# Substitutions in a nanobody against ribosomal protein uL22

The nanobody covers a mostly helical patch of uL22, a protein of the bacterial large ribosomal subunit. Hydrophobic side chains lie among charged and polar ones on this surface, and the target's C-terminal tail passes nearby. All structures and outcomes here come from computation, so they are plausible predictions that no measurement has checked.

Target sequence: MIAKAEVRYIRGSARKIRQVIDMIRGMNAVEAMNVLKFINKKPTYYVSKVLHSAVANAKSKGLDAQTLVISKITADEGPRWKRYRAATFGRAGEILKKTSHIKVELDLAHQTAPAPAEKPKKSILKRRVVRAKTSKK

Starting nanobody: QWQLVESGGGLVQAGGSLRLSCTASGFTVETNVMGWYRQTAGNEREWVAFITYSGRTMYADSVKGRFTISRDNAKNTVYLQMNSLKPEDTAVYYCAAASYYEEDPSWGQGTPVTVSS

A model of the two together, with the target as the first chain:
Amino acid sequence: MIAKAEVRYIRGSARKIRQVIDMIRGMNAVEAMNVLKFINKKPTYYVSKVLHSAVANAKSKGLDAQTLVISKITADEGPRWKRYRAATFGRAGEILKKTSHIKVELDLAHQTAPAPAEKPKKSILKRRVVRAKTSKK
Amino acid sequence: QWQLVESGGGLVQAGGSLRLSCTASGFTVETNVMGWYRQTAGNEREWVAFITYSGRTMYADSVKGRFTISRDNAKNTVYLQMNSLKPEDTAVYYCAAASYYEEDPSWGQGTPVTVSS
Repeated sequence: MIAKAEVRYIRGSARKIRQVIDMIRGMNAVEAMNVLKFINKKPTYYVSKVLHSAVANAKSKGLDAQTLVISKITADEGPRWKRYRAATFGRAGEILKKTSHIKVELDLAHQTAPAPAEKPKKSILKRRVVRAKTSKK
Repeated sequence: QWQLVESGGGLVQAGGSLRLSCTASGFTVETNVMGWYRQTAGNEREWVAFITYSGRTMYADSVKGRFTISRDNAKNTVYLQMNSLKPEDTAVYYCAAASYYEEDPSWGQGTPVTVSS
């Protein structure tokens, strides 16, 4: 484990969060971040934030984001607390406030991951090199 | 300039098949995460299938066993083979690509698919 991040007390179903997590478990971190760009669901927002935080923590240690793999990612039900709602009480009046935690651990990818899965020369160069440039042979 | 051009959509009877194609220019499909989405009127886009640059494929539960995503590197094209189509598969289908260097995905214009019963 090279880097980690956690977010706690997310209101929401750990089960729905796990669906997103299962899609990206074991992926290269950059690949996973790219996959998460396509999923526009509320759990994806939090998973993306935690993953980004874990990558940022690795970068602060001098690691390149492209060398990272998700070695562990979990969603667990967090602590609950009971509240009596306004003391109304034909019913019990208890409310269980569920929370969830998301934890991400990163490690170094296998030594030759195809991390640069892009060919960005085109997008970076297209305006600076005068688009007159044709494909090279 | 990255471009994605979808084709292969149309009208088909329930139980039929279609193959959608997405041809990329300006980048290589093999080195990107490529996906298919669909959107019905008034709803948000939802993912249907992905293929990653490492070759891992993933499918939404609603299409597993019926749809197959693949790619042809020589043609720089990603395919979605749709079998056993149902009326609920009716949507506009979008191809999309994500790369590390672009903050936003690149999207095609979409190709409509209508499945009549």

Numbering is sequential along each chain and follows no antibody scheme. Residues belong to the binder unless marked as the target's. Each candidate is built from, and compared with, the incumbent, meaning the best design so far.

## S99Y/Y101W

The CDR3 pair S99Y/Y101W is predicted to be tolerated, with no gain, and the starting design remains the incumbent. Position 99 hydrogen-bonds to target K37 through its backbone, which tyrosine can do as well as serine. Y101 rests against target E118, while the larger tryptophan extends along target A117 to P120 in a shifted pose. This broader contact with the tail brings no evident benefit.

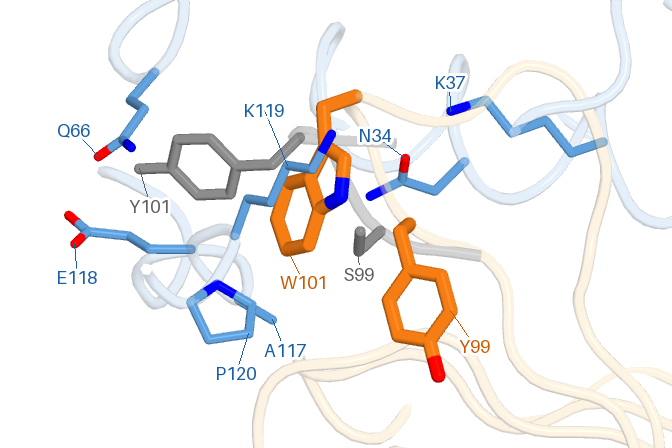
S99Y/Y101W near target K37 and A117 to P120, with old side chains in gray, new ones in orange and target residues in blue. Throughout, dashed lines are the polar contacts of just the one model drawn; the description keeps to bonds found in a majority of the models.

## V33L/T52N/Y101F

Predicted affinity decreases with V33L/T52N/Y101F, and the candidate is dropped. In the incumbent, V33 sits against target V35 and F38, T52 hydrogen-bonds to target E31, and Y101 meets target E118. The candidate cannot be placed reliably, so its contacts are unknown. Leucine may crowd the hydrophobic patch, or asparagine may miss the hydrogen bond, but neither can be singled out.

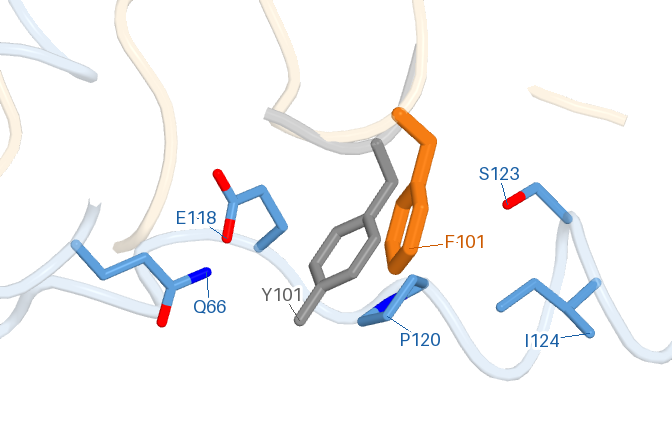
Y101F laid onto the earlier design's pose, with target Q66, E118 and P120.

## T31Y

T31Y, in CDR1, comes out level in the prediction and is not kept. T31 forms a backbone-to-backbone hydrogen bond with target E118. Tyrosine gives this up and leans on target P116, while A98 gains contact with target K37. Aromatic rings pair well with proline, which may offset the lost bond.

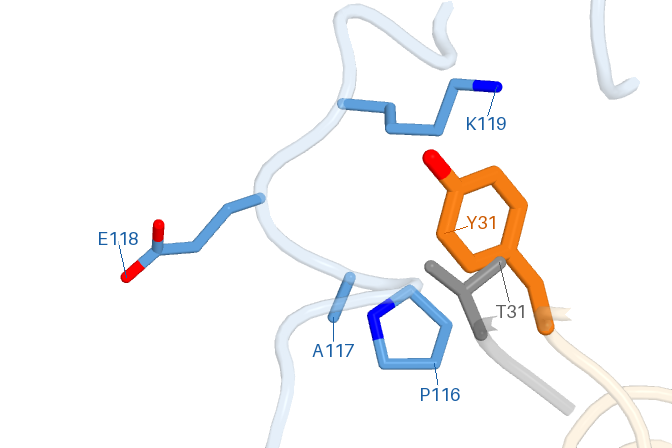
T31Y beside target P116, A117, E118 and K119.

## E103P

The CDR3 substitution E103P is computed to be neutral, leaving the incumbent in place. Glutamate and proline both only graze target K37. An acid near a lysine might suggest a salt bridge, but this charge appears to contribute little.

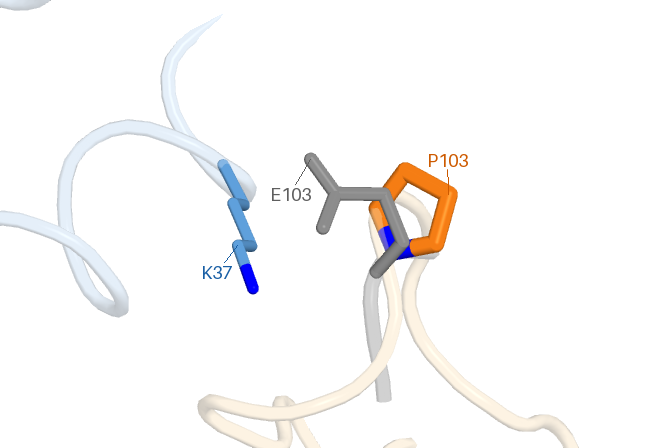
E103P with target K37.

## N32S/F50R/A97I

N32S/F50R/A97I is predicted to be severely damaging and is discarded. N32 only brushes the target's tail, and A97 hardly reaches target F38, whereas F50 in CDR2 presses against target V35 and F38. No dependable arrangement emerges for the candidate. Placing a charged arginine against that hydrophobic surface is a likely cause, although the other substitutions may share the blame.

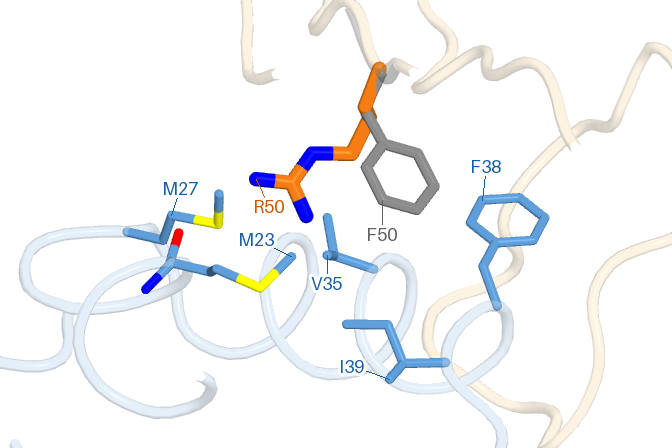
F50R superimposed on the earlier design's pose, among target M23, M27, V35, F38 and I39.

## T31Y/T57P/P105L

T31Y/T57P/P105L comes out ahead in the prediction and becomes the incumbent. Where P105 in CDR3 only skims target K37, leucine lies against both K37 and F38 of the target. Y31 again trades the bond to target E118 for contact with target P116, and position 57 has no lasting target contact before or after. Elsewhere, A98 gains target K37 and R56 loses target M27.

Leucine suits an aromatic ring and the aliphatic stem of a lysine, and T31Y alone is neutral. P105L is therefore a plausible source of the gain, though an indirect effect of T57P cannot be excluded.

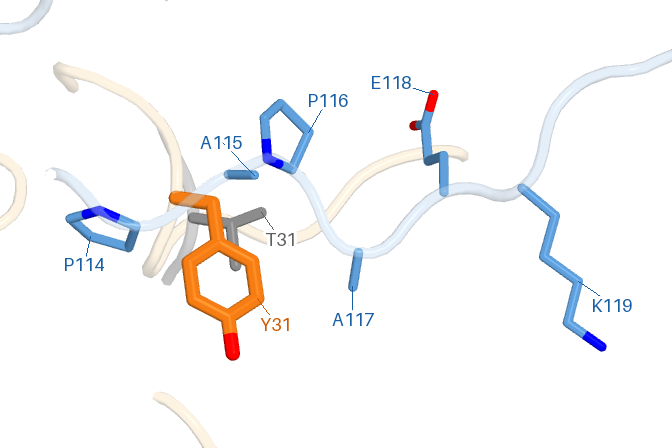
T31Y alongside target P114 to K119.

## V33A

V33A is computed to be unfavorable, so valine stays. This CDR1 side chain spans target N34, V35 and F38, of which alanine reaches only F38. The pose shifts, and Y53 loses its hydrogen bonds to target E31 and N34. S54 gains a bond to target E31 and R56 regains target M27, but these apparently cannot make up for a looser fit against the helix.

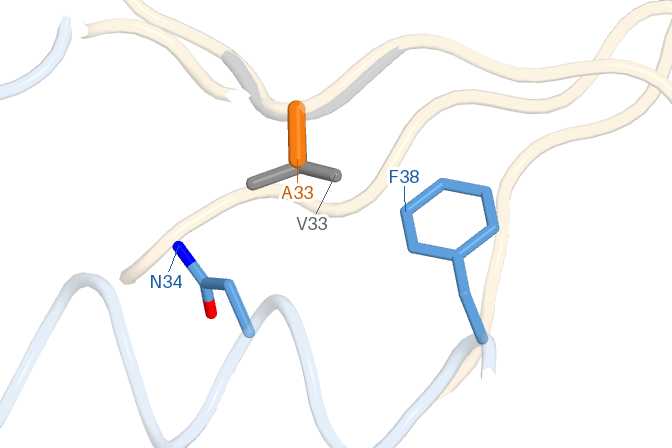
V33A with target N34 and F38, the old binder laid onto the new pose.

## M58L

With M58L in CDR2, predicted affinity decreases and the incumbent stands. Both side chains touch target M23, so the direct contact does not explain the result. The branched leucine may disturb its surroundings: F50 exchanges target M23 for target I39, and Y53 loses its hydrogen bond to target N34.

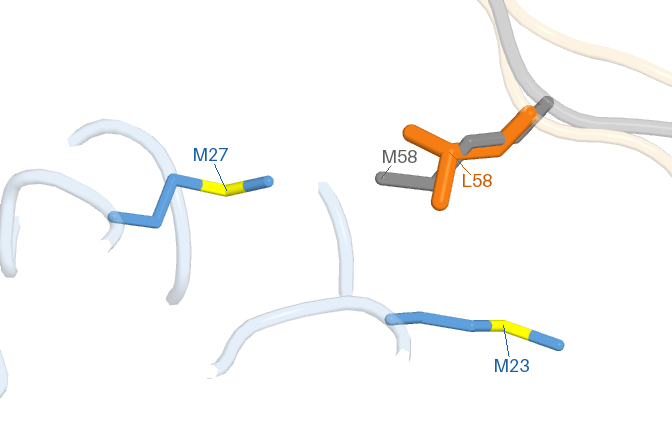
M58L next to target M23 and M27.

## V29S

V29S is predicted to be advantageous and is carried forward. Neither residue at this CDR1 position keeps in contact with the target, but the pose shifts and Y31 settles against target N28, V30 and E31. In exchange, F50 leaves target M23, and Y53 gives up its packing against target E31 and its bond to target N34. The benefit is presumably indirect, with the small polar serine perhaps letting CDR1 sit differently.

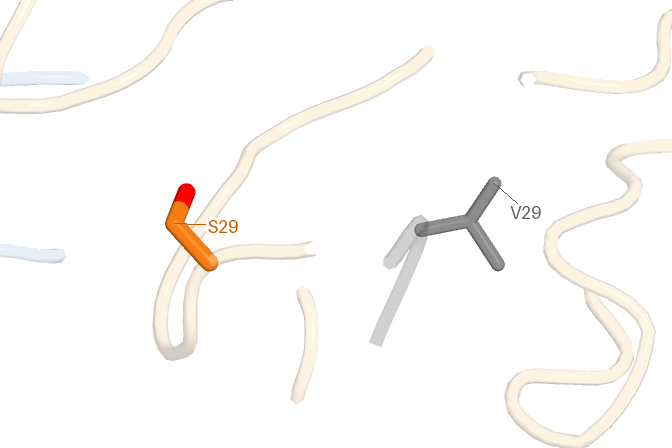
V29S with the old binder laid onto the new pose and no target residue close enough to draw.

## Y100R

Y100R leaves predicted affinity essentially unchanged and is not adopted. Y100 in CDR3 contacts target V30, M33 and A65, and its backbone hydrogen-bonds to target N34. Arginine retains the bond and the contact with target V30, while bringing its positive charge near target K59. The retained interactions may matter more here than the aromatic ring.

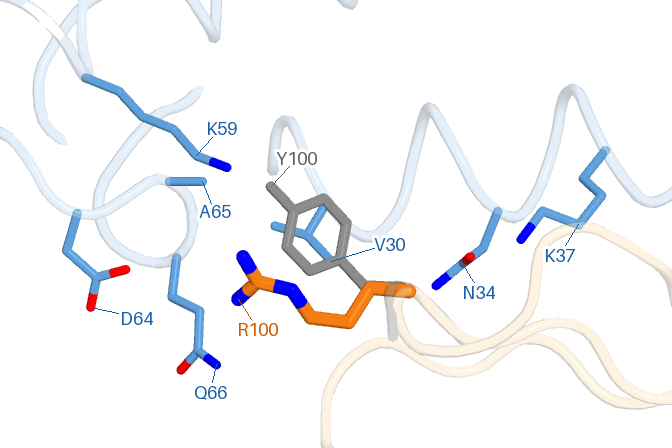
Y100R among target V30, N34, K59 and A65.

## Y31L

The prediction puts Y31L on a par with the incumbent, which keeps its tyrosine. Leucine touches the same target residues, N28, V30, E31 and Q66, and preserves the backbone hydrogen bond to target N34. Neither a ring nor a hydroxyl seems necessary at this site.

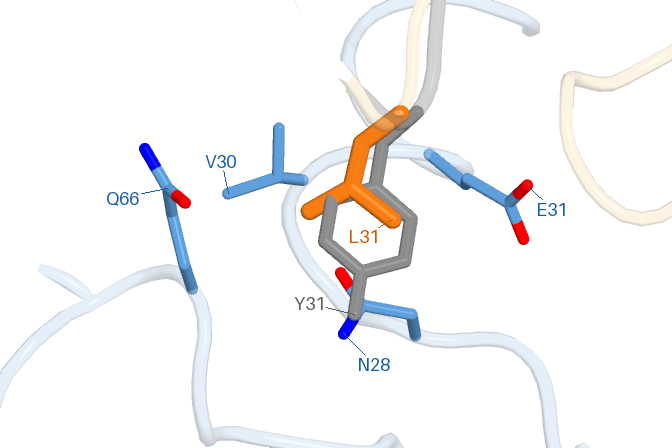
Y31L with target N28, V30, E31 and Q66.

## A98S

A98S comes out behind in the prediction and is set aside. The methyl group of A98, in CDR3, nestles among target N34, K37 and F38. Serine adds a hydrogen bond to the backbone of target N34 but loses contact with target F38. A hydroxyl must shed water to enter an interface, and the new bond probably fails to repay both that cost and the lost hydrophobic contact.

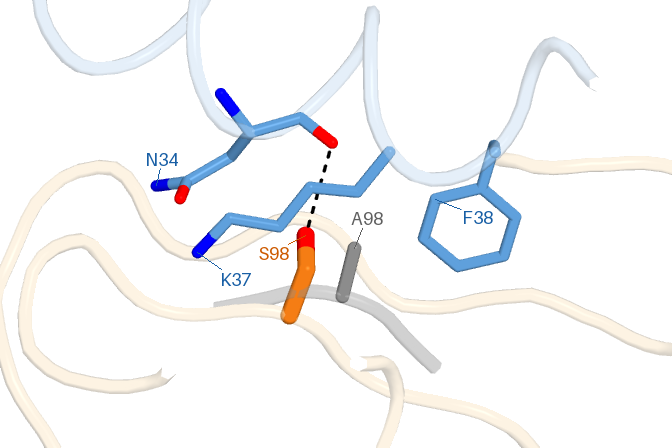
A98S against target N34, K37 and F38.

## V33Q/Y53N/S99H

Predicted affinity decreases sharply for V33Q/Y53N/S99H, and the incumbent is retained. The candidate's position on the target is too uncertain for contacts to be assigned. Y53 and S99 bond to target E31 and K37, respectively, through backbone atoms that their replacements also have. V33 uses its side chain against target N34, V35 and F38, making the longer, polar glutamine the leading suspect, though it is not tested alone.

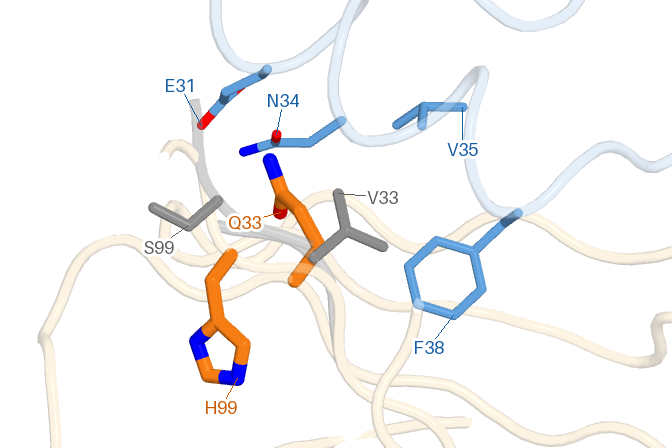
V33Q and S99H with target E31, N34, V35 and F38.

## G35F

G35F is computed to be strongly unfavorable and goes no further. The binder's G35 scarcely meets target F38. Phenylalanine reaches that ring, but V33 loses it and A98 loses target K37. New contacts elsewhere, including T52 with target M27, do not rescue the candidate. Glycine probably leaves room for target F38 to sit among the surrounding binder residues, and a bulky replacement takes that room away.

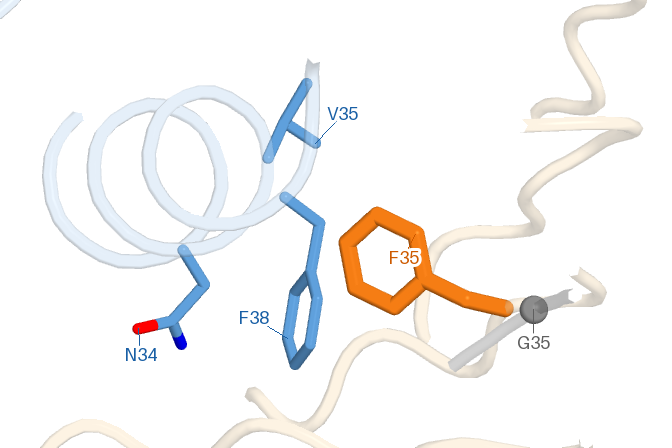
G35F facing target N34, V35 and F38.

## S99A/D104E/L105P

The CDR3 combination S99A/D104E/L105P is predicted to be damaging and is not kept. A99 preserves the backbone bond to target K37, and position 104 has no persistent target contact with either acid. Restoring proline at 105 keeps contact with target K37 but loses target F38. This supports a role for L105, although again it does not change alone.

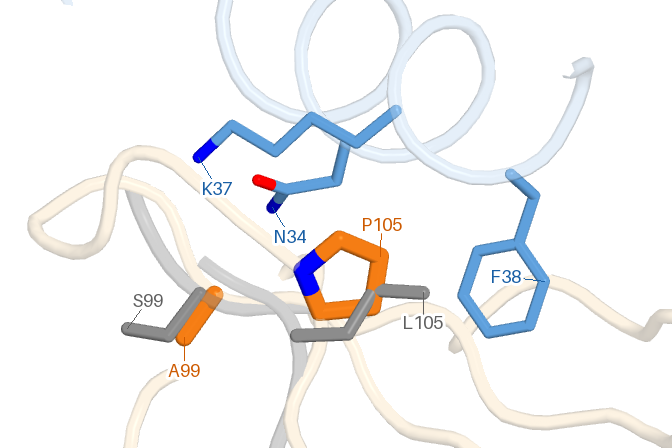
S99A and L105P near target N34, K37 and F38.

## D104Y

D104Y is predicted to be tolerated without advantage, so aspartate remains. Neither side chain consistently engages the target, which may be why swapping a small acid for a large aromatic matters so little.

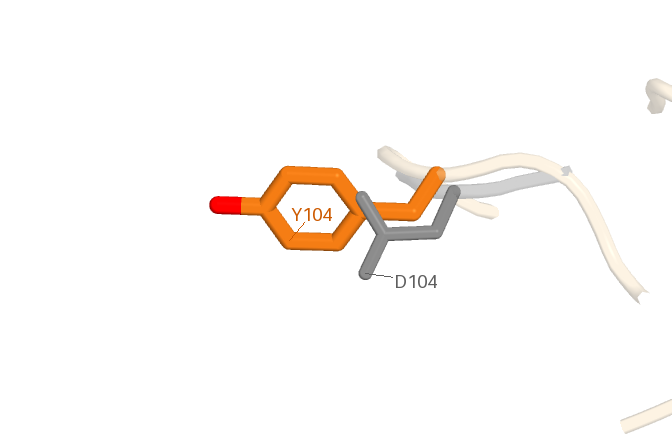
D104Y, with no target residue near enough to be shown.

## Y31I

Y31I falls behind in the prediction, and the incumbent holds. Isoleucine loses tyrosine's contacts with target N28, V30, E31 and Q66, along with the backbone bond to target N34. The backbone bond from Y53 to target E31 also disappears. Since leucine is tolerated, branching next to the backbone may fit poorly in this pose. Threonine is similarly branched and ties with tyrosine, but that comparison precedes V29S, when position 31 faces the target's tail.

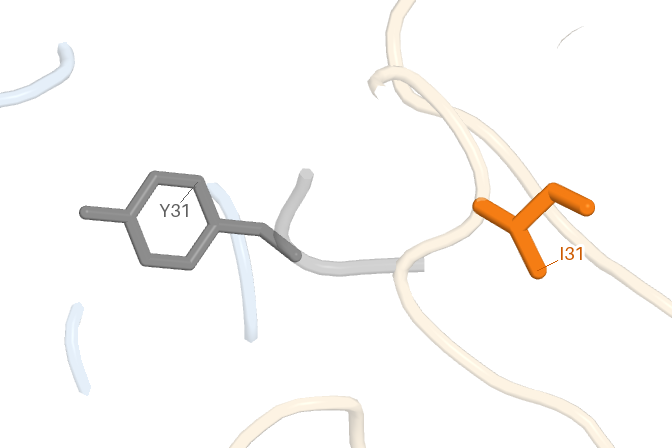
Y31I with the old binder superimposed on the new pose and no target residue within drawing distance.

## Y31R/M58N

Predicted affinity increases with Y31R/M58N, and both substitutions are kept. Like tyrosine, arginine lies along target N28, V30 and E31 and holds the backbone bond to target N34, but it turns the contact with target Q66 into a hydrogen bond. N58 touches target M23, as methionine does. W47 gains target I39, while Y100 loses target A65. Arginine's long stem and polar tip seem suited to this mixed surface, but the gain cannot be assigned to either substitution alone.

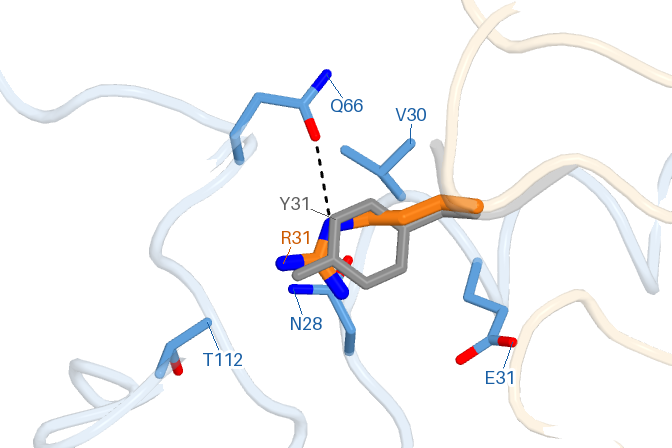
Y31R with target N28, V30, E31 and Q66, the old binder laid onto the new pose.

## V29S/T31R/T57P/M58N/P105L

The best design overall carries V29S/T31R/T57P/M58N/P105L relative to the start. It comes out far ahead of the starting nanobody in the prediction, and its interface is modelled with moderate confidence.

Final nanobody: QWQLVESGGGLVQAGGSLRLSCTASGFTSERNVMGWYRQTAGNEREWVAFITYSGRPNYADSVKGRFTISRDNAKNTVYLQMNSLKPEDTAVYYCAAASYYEEDLSWGQGTPVTVSS

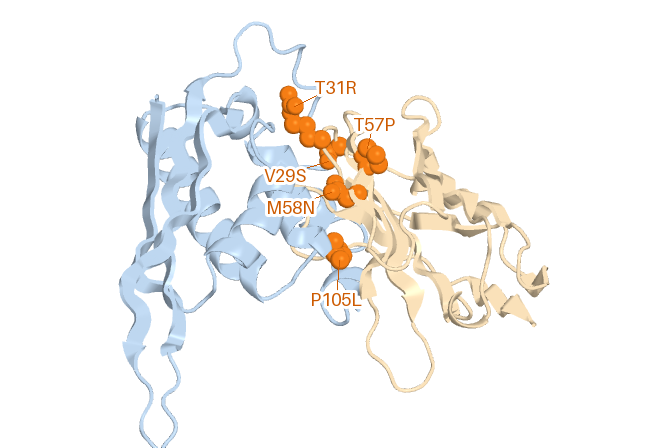
The whole final complex, with the target in pale blue, the binder in pale orange and side chains that differ from the start as orange spheres.

## What uL22 wants from a binder

The predictions favor a close hydrophobic fit around target F38 and its neighbors V35 and I39. The binder supplies this with aromatic Y37, W47 and F50, aliphatic V33 and L105, and small A96. Size and polarity both appear to matter nearby: valine is preferred to alanine at 33, glycine to phenylalanine at 35, and alanine to serine at 98.

Hydrogen bonds surround this core in the model. T52, Y53 and S54 engage target E31, the backbones of 31 and 100 engage target N34, and those of 99 and 102 engage target K37. With the favored serine at 29, position 31 accepts tyrosine or leucine, and arginine there does best in combination with asparagine at 58. Positions 100, 103 and 104 tolerate the replacements tried, and extra contact with the target's tail shows no clear reward.

The predictions argue against isoleucine at 31, leucine at 58 and substitutions that give up contact with target F38. Above all, they disfavor bulk at binder position 35 and, on the less direct evidence of combined substitutions, long polar or charged side chains at 33 and 50.